The target is a FeoA-like domain-containing ferrous iron transporter protein from Planctomycetota.

Target sequence: MMDRTLQSSFSTTGKSQMEKTNTKTLDKIQAGTAVRIAAIEAGRGLKNRLAAMGLLADVDIRVVRNDGAGQIIISVKSSKIILGRGMSHKVFVVEI

Starting nanobody, numbered sequentially along the chain: QVQLQESGGGLVQAGGSLRLSCAASGRTSSTLKYGWFRQAPGKEREFVAAVRRSSGSTYNADSVKGRFTISRDNAKNTVSLQMNSLKPEDTAVYYCAAESYVPRTGELEDYWGQGTQVTVSS

A model of the two together, with the target as the first chain:
């Protein structure tokens, strides 16, 4: 199965040689938005727990629900995952 | 920052094969993915193939699907493009690319090699 997200994440569709894209933390992403994980800036324990849930750099996810003050619900390959603010503010993403 | 150096380009007859290589150096541990792009004279640069650095999963453009295979070797910090069943329309300068996260700025940045010429004669 081809991973089409790899094509869309390069900023080079006939354009400049060097481009920069700012990241946001996952807790700031509105529901309905698809994002790609750029980095997880956390200690090894938390990073390993997120990895076990499928949350790794360069993985695509969709924010299903975000109330802005509490838990965030995301979708990873059709599975839904609930993250608290302690996790979501450490996950850095870019919108797709 | 990441530096990329392509090699393996050249002249080949249609139907032939060629293997491109790209040596990556610098902060490669922050690289999310590598890719190959190409640019023919008078045309815009186009996507050819990409590979995720961590998982090794790949994606090829439709125009090269079944003919080209991208791979990477994280121990050697190399990216390769095996090109089979080459056609004259594959003639282009091929560029290696990397997308990397920059912790200091919180940005994703694209890094590019100098390019290597591939010429497919009929």
């Amino acid at each position: 199965m081809m991973d089409r997200t790899l094509q869309s994440s390069f900023s080079t569709t006939g354009k400049s040689q060097m481009e920069k894209t700012n990241t946001k933390t996952l807790d700031k992403i509105q529901a309905g938005t698809a994002v790609r994980i750029a980095a997880i800036e956390a200690g090894r324990g938390l990073k390993n727990r997120l990895a076990a849930m499928g949350l790794l750099a360069d993985v695509d996810i969709r924010v299903v629900r975000n109330d802005g003050a509490g838990q965030i619900i995301i979708s990873v390959k059709s599975s839904k995952i609930i993250l608290g603010r302690g996790m979501s503010h450490k996950v850095f993403v870019v919108e797709i | 920052q990441v530096q990329l150096q392509e090699s393996g380009g050249g002249l080949v007859q249609a139907g032939g094969s060629l293997r491109l290589s790209c040596a990556a150096s610098g902060r490669t541990s922050s690289t999310l993915k590598y890719g190959w792009f190409r640019q023919a004279p008078g045309k815009e640069r186009e996507f050819v193939a990409a590979v995720r650095r961590s998982s090794g999963s790949t994606y090829n453009a439709d125009s090269v699907k079944g003919r080209f295979t991208i791979s990477r070797d994280n121990a050697k910090n190399t990216v390769s493009l095996q090109m089979n069943s080459l056609k004259p329309e594959d003639t282009a300068v091929y560029y290696c690319a990397a997308e990397s996260y920059v912790p200091r700025t919180g940005e994703l940045e694209d890094y590019w090699g100098q390019g290597t010429q591939v010429t497919v004669s009929s």

All structures and outcomes here come from computation rather than measurement, and real binding may differ.

## Design 1: E107T

Does the binder gain or lose predicted affinity with E107T, in CDR3?

Result: It is predicted to gain, and becomes the running best. Glu107 lies against the target's Lys20, Thr21 and Asn22, while threonine touches only the latter two. Elsewhere, the binder's Thr58 gains a backbone hydrogen bond with the target's Asp3. A compact, neutral side chain may suit this strand better.

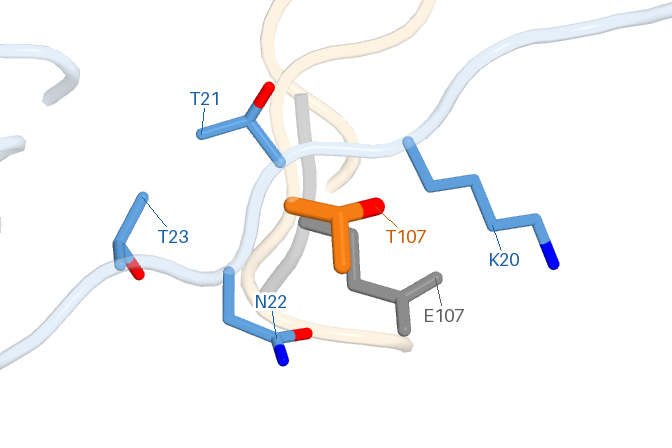
E107T beside target Lys20 to Thr23, with the old side chain gray, the new one orange and target residues blue. Throughout, dashed lines are the polar contacts of just the one model drawn; the text goes by what most predictions agree on, which may be fewer bonds.

## Design 2: A50M/Y101A/T107Q

How would A50M/Y101A/T107Q, spanning CDR2 and CDR3, change the modelled interaction?

Result: It would weaken it greatly, leaving no reliable pose. In the running best, Ala50 touches the target's Leu6, Thr107 its strand, and Tyr101 its Thr23, Ala38, Ala39 and Glu41. Losing the broad ring could be costly, but the replacements cannot be judged separately.

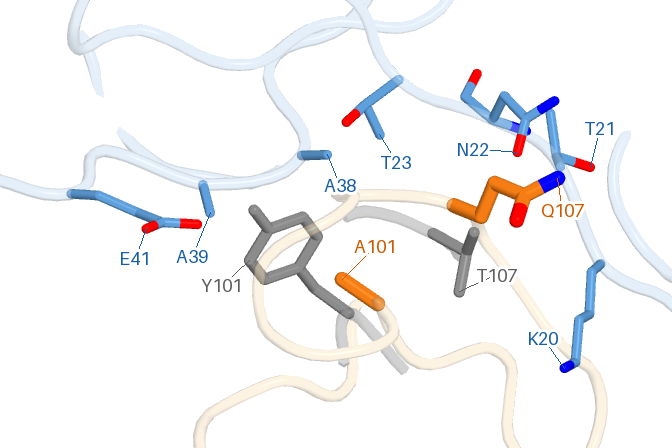
Y101A and T107Q overlaid on the earlier pose, near target Thr21, Asn22, Ala38 and Glu41.

## Design 3: L32K/R52M/S54V

Does L32K/R52M/S54V, in CDR1 and CDR2, retain, exceed or fall short of the running best's predicted binding?

Result: It falls far short, with no dependable placement predicted. Leu32 rests on the target's Ala57 and Asp58, Ser54 grazes its Ala57, and Arg52 forms salt bridges with its Asp3 and Asp58. Methionine cannot make those bridges, though any of the replacements could be responsible.

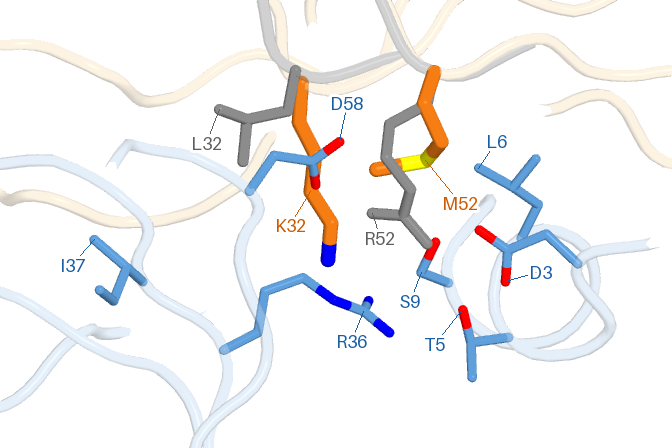
R52M and L32K overlaid on the earlier pose, near target Asp3, Arg36 and Asp58.

## Design 4: E99K

Would you expect E99K, in CDR3, to raise or lower affinity?

Result: Predicted affinity drops sharply, and the binder cannot be placed with confidence. Glu99 packs against the target's helical Phe10. Lysine reverses the charge, but that contact alone does not explain the loss.

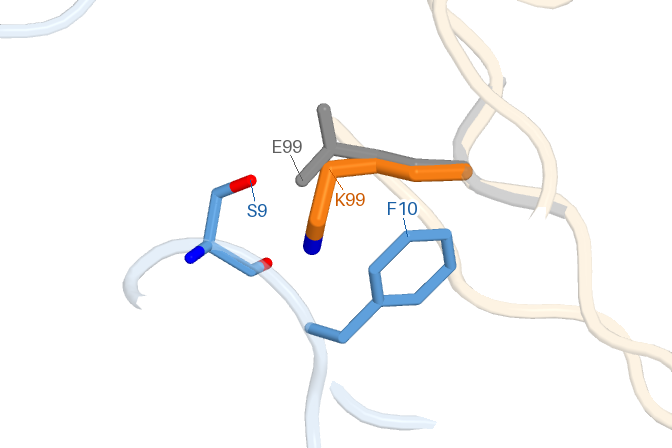
E99K overlaid on the earlier pose, beside target Ser9 and Phe10.

## Design 5: G106Q

What would G106Q, in CDR3, do to the predicted interaction?

Result: It would strengthen it, and is carried forward. Gly106 hydrogen-bonds to the target's Thr23 through its backbone. Glutamine preserves this and also reaches the target's Phe92, so the added packing probably accounts for the gain.

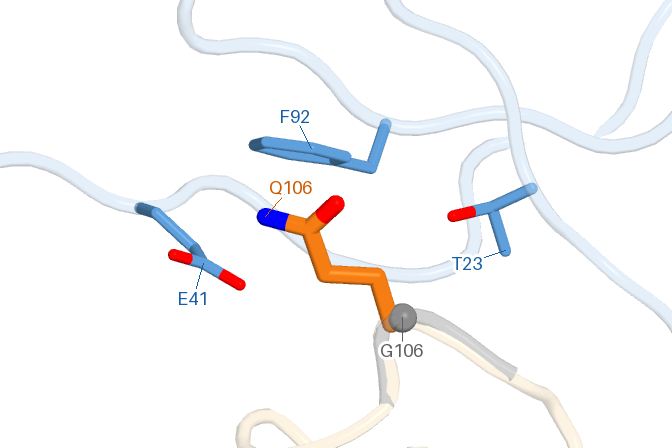
G106Q with target Thr23, Glu41 and Phe92.

## Design 6: D110T

Does D110T, in CDR3, match, surpass or trail the running best?

Result: It roughly matches it in predicted binding, and is not kept. Like aspartate, threonine touches the target's Glu19, and both it and the binder's Trp112 gain hydrogen bonds there. However, the binder's Thr58 and Tyr59 lose contacts with the target's Asp3 and Arg4, perhaps cancelling the benefit.

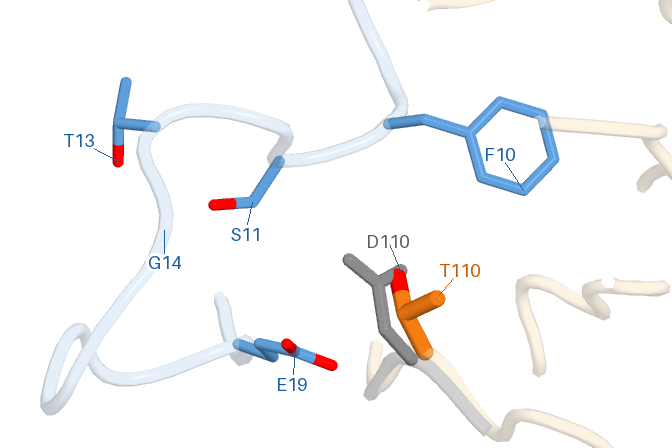
D110T near target Phe10 and Glu19.

## Design 7: R52V/Q106G/T107S

Is affinity gained or lost with R52V/Q106G/T107S, in CDR2 and CDR3?

Result: Much of the predicted affinity is lost, and no convincing pose emerges. Valine cannot reproduce Arg52's salt bridges with the target's Asp3 and Asp58, glycine gives up the side chain that reaches its Phe92, and serine trims the one on its strand. Their individual costs are unknown.

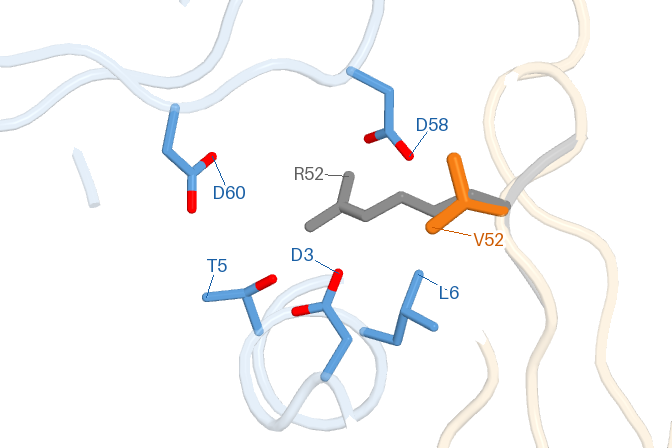
R52V overlaid on the earlier pose, near target Asp3, Thr5, Leu6 and Asp58.

## Design 8: K33I

How would the interaction respond to K33I, in CDR1?

Result: It is predicted to weaken severely, with no trustworthy pose. Lys33 lies along the target's helix at Leu6, Ser9 and Phe10, hydrogen-bonding to Ser9 and forming a salt bridge with Asp58. Isoleucine offers only packing, suggesting that the charged tip matters despite the target's nearby Arg36.

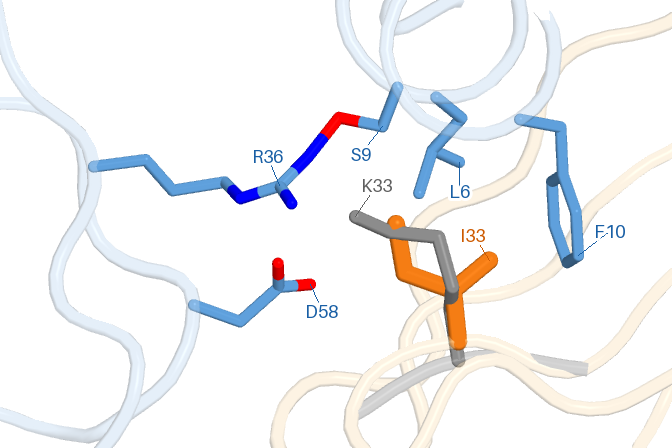
K33I overlaid on the earlier pose, among target Leu6, Ser9, Phe10, Arg36 and Asp58.

## Design 9: Y101G

Where does Y101G, in CDR3, stand against the running best?

Result: Its predicted binding is far weaker. Tyr101 covers the target's Thr23, Ala38, Ala39 and Glu41 and hydrogen-bonds to Glu41, whereas glycine only brushes Ala38. The binder's Thr107 also loses its packing. The small target alanines seem to leave a surface that needs a large side chain over it.

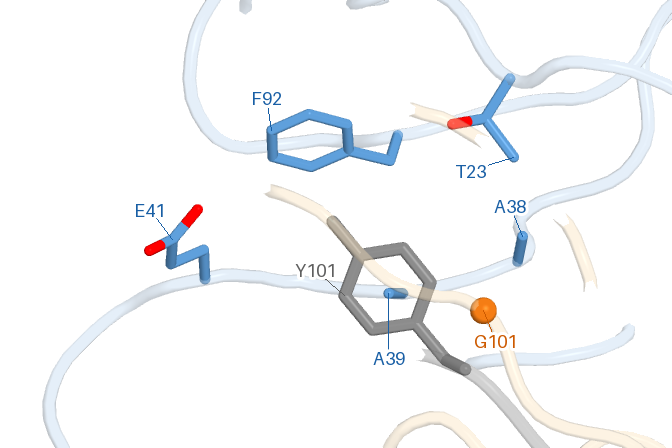
Y101G with target Thr23, Ala38, Ala39, Glu41 and Phe92.

## Design 10: T107S

Does T107S, in CDR3, add or cost affinity?

Result: Neither, according to the prediction, so threonine stays. Serine touches the target's Lys20 instead of Thr21 and Asn22. Either small hydroxyl-bearing residue appears adequate.

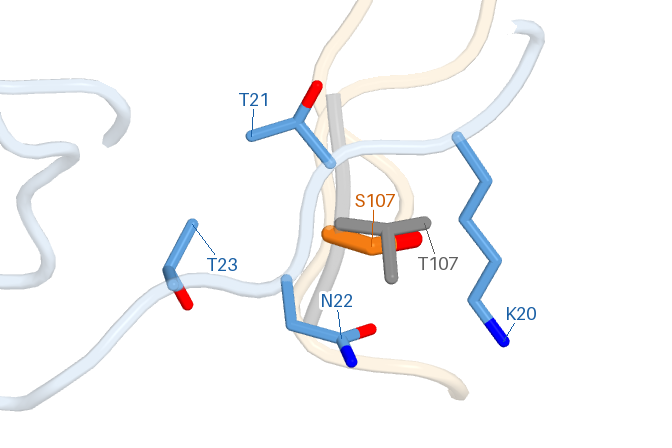
T107S beside target Lys20 to Thr23.

## Design 11: P103N

How would P103N, in CDR3, alter the modelled interaction?

Result: It would weaken it greatly, leaving the pose uncertain. Pro103 makes only glancing contact with the target's Glu41, too little to explain this. Proline restricts the backbone and may hold the loop in shape.

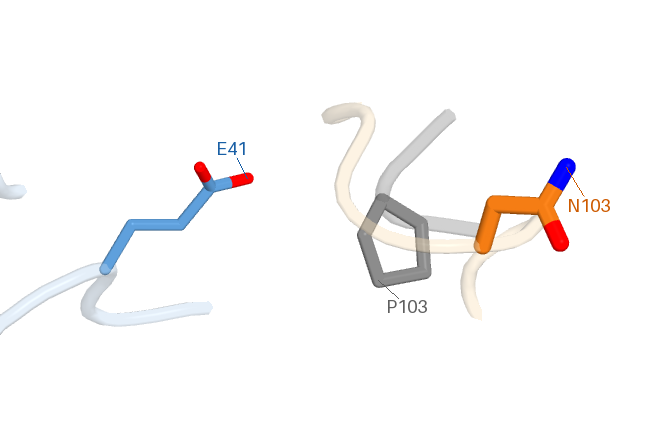
P103N overlaid on the earlier pose, near target Glu41.

## Design 12: L32F/S54N/Y59F

Does L32F/S54N/Y59F, in CDR1 and CDR2, exceed, retain or fall short of the running best's binding?

Result: It is predicted to fall short. Phe32 touches the target's Asp58 as leucine does, and Asn54 now touches it too. Phe59 keeps tyrosine's packing on the target's N-terminal stretch but lacks the hydroxyl that bonds to its Gln7. New hydrogen bonds appear elsewhere, and the cause remains unclear.

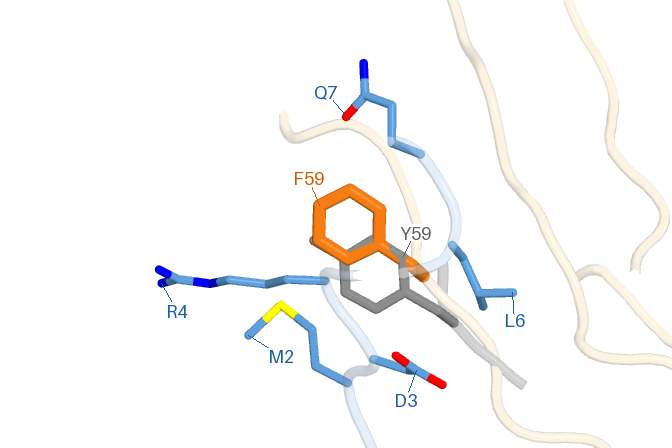
Y59F against target Met2, Asp3, Arg4, Leu6 and Gln7.

## Design 13: D110M

Does the binder lose or gain affinity with D110M, in CDR3?

Result: It gains predicted affinity and becomes the running best. Asp110 touches only the target's Glu19. Methionine adds a backbone hydrogen bond there and packs on the target's Phe10, which the binder's framework Phe47 now also meets, while Tyr59 and Thr107 shed some contacts. Threonine made the same bond without benefit, so hydrophobic packing around Phe10 is the likelier explanation.

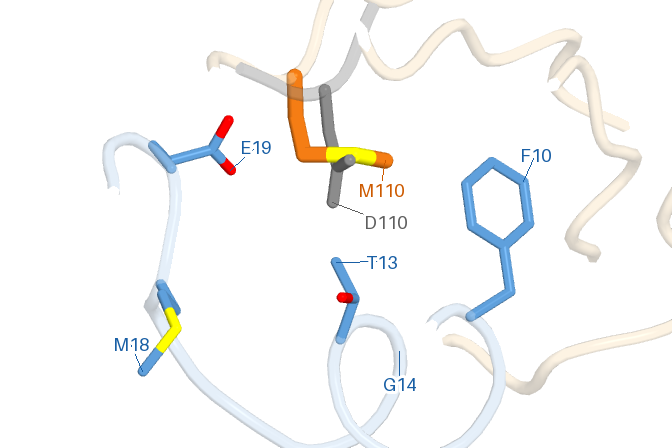
D110M near target Phe10, Met18 and Glu19.

## Design 14: Y101F/L108F/E109Y

What would Y101F/L108F/E109Y, all in CDR3, do to the interaction?

Result: The model predicts a far weaker one, without a credible pose. Tyr101 hydrogen-bonds to the target's Glu41, and Glu109 lies against its Lys20. Leu108 pairs with its Thr21 backbone and nestles against Ala38 and Val94. New rings at 108 and 109 might crowd these strands, but neither is tested alone.

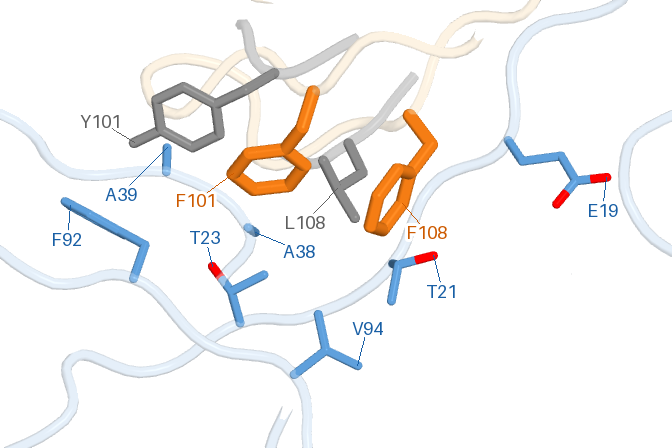
L108F and Y101F near target Thr21, Ala38, Phe92 and Val94.

## Design 15: R52Q/E99R/Y101F

Does R52Q/E99R/Y101F, in CDR2 and CDR3, trail, match or surpass the running best?

Result: It surpasses it in predicted binding, and all three replacements are kept. Gln52 trades arginine's salt bridge with the target's Asp58 for hydrogen bonds to that residue's side chain and backbone. Arg99 still packs on the target's Phe10, removes an acid from near its Asp58, and hydrogen-bonds to its Thr21 and Glu19 backbone. Phe101 loses the hydrogen bond to the target's Glu41 but adds packing on its Phe92.

No single replacement can be credited. Since lysine alone at 99 fared badly, arginine's longer reach or its accompanying replacements probably matter more than positive charge itself.

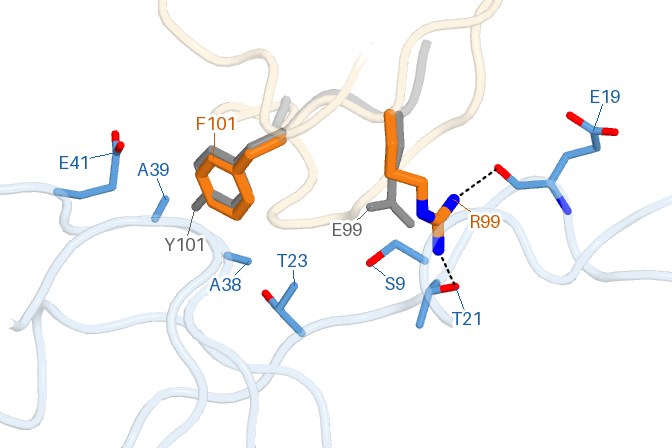
Y101F and E99R near target Glu19, Thr21, Thr23, Ala38 and Glu41.

## Design 16: F101I

Would F101I, in CDR3, raise or lower affinity?

Result: Predicted affinity falls steeply, and no reliable pose remains. Phe101 spans the target's Thr23, Ala38, Ala39, Glu41 and Phe92. Isoleucine is also hydrophobic, but is probably too short and branched to cover this patch.

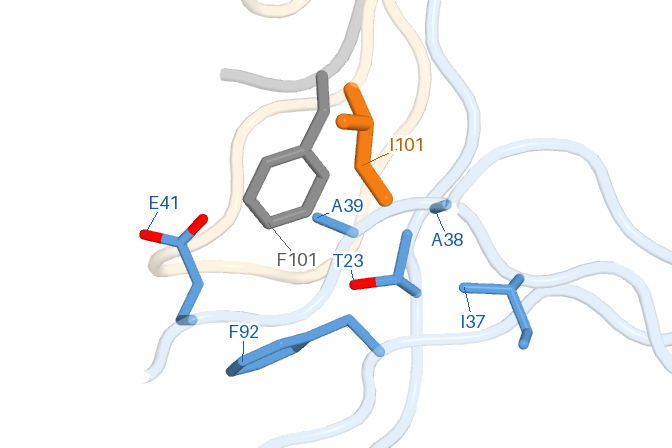
F101I overlaid on the earlier pose, near target Thr23, Ala38, Ala39 and Phe92.

## Design 17: F101L

How would F101L change the modelled interaction?

Result: It would weaken it greatly, again without a dependable pose. Leucine branches farther from the backbone than isoleucine, yet still cannot stand in for the ring. The patch beside the target's Phe92 appears to need a flat aromatic face.

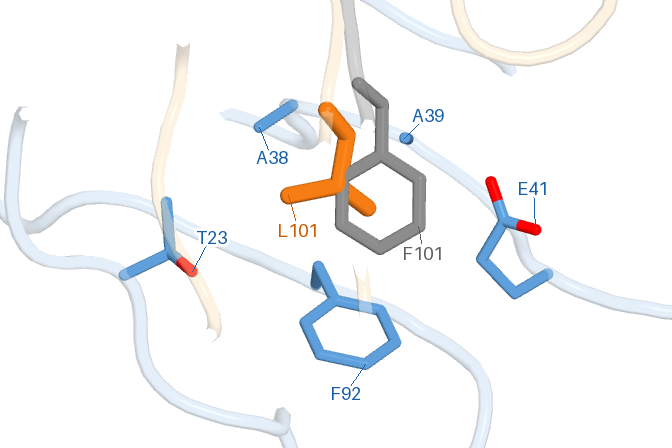
F101L with target Thr23, Ala38, Ala39, Glu41 and Phe92.

## Design 18: K33I/Q52L/Q106G

Does K33I/Q52L/Q106G, touching every CDR, retain, exceed or fall short of the running best's binding?

Result: It is predicted to fall far short. Ile33 and Leu52 still pack against the target but lose the salt bridge and hydrogen bonds to its Asp58. Gly106 keeps its bonds to the target's Thr23 but misses Phe92. This agrees with the earlier single replacements at 33 and 106, though leucine's share is unknown.

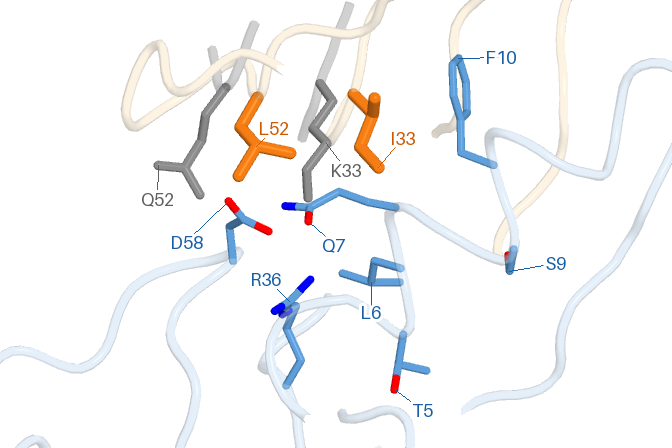
K33I and Q52L near target Leu6, Ser9, Phe10 and Asp58.

## Design 19: Y59G

Is affinity gained or lost with Y59G, in CDR2?

Result: Predicted affinity is about unchanged, so tyrosine stays. By now Tyr59 packs only on the target's Leu6, and glycine just skims Leu6 and Asp3. With small contact shifts elsewhere, this ring seems dispensable.

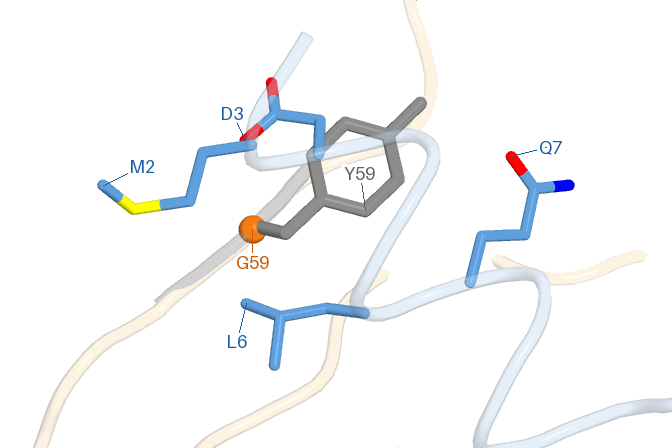
Y59G near target Met2, Asp3, Leu6 and Gln7.

## What the predictions favor

The best design overall is Design 15, carrying R52Q/E99R/Y101F/Q-for-Gly at 106 (G106Q)/E107T/D110M. It has a confidently modelled interface and far better predicted binding than the start.

Final sequence: QVQLQESGGGLVQAGGSLRLSCAASGRTSSTLKYGWFRQAPGKEREFVAAVQRSSGSTYNADSVKGRFTISRDNAKNTVSLQMNSLKPEDTAVYYCAARSFVPRTQTLEMYWGQGTQVTVSS

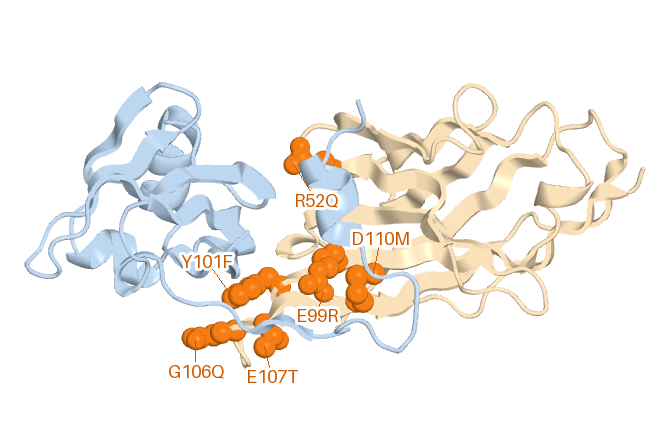
The final complex, with the target pale blue, the binder pale orange and side chains that differ from the start as orange spheres.

The predictions favor a CDR3 whose backbone pairs with the target's Glu19, Thr21 and Thr23 through binder positions 110, 108 and 106. They favor an aromatic ring at 101 over the target's Ala38 and Ala39, glutamine at 106 reaching its Phe92, a small polar residue at 107, and Pro103 and Leu108 left in place.

The target's Phe10 suits hydrophobic company from the binder's Met110, Phe37 and Phe47. Its Asp58 suits polar partners, namely Lys33 and a hydrogen-bond donor at 52. Arg99 is supported only alongside Gln52 and Phe101, while position 59 appears tolerant.

The predictions argue against small or aliphatic residues at 101, isoleucine at 33, asparagine at 103 and a lone switch to lysine at 99. Every combination with a hydrophobic residue at 52 also fares poorly, though that position is never changed alone.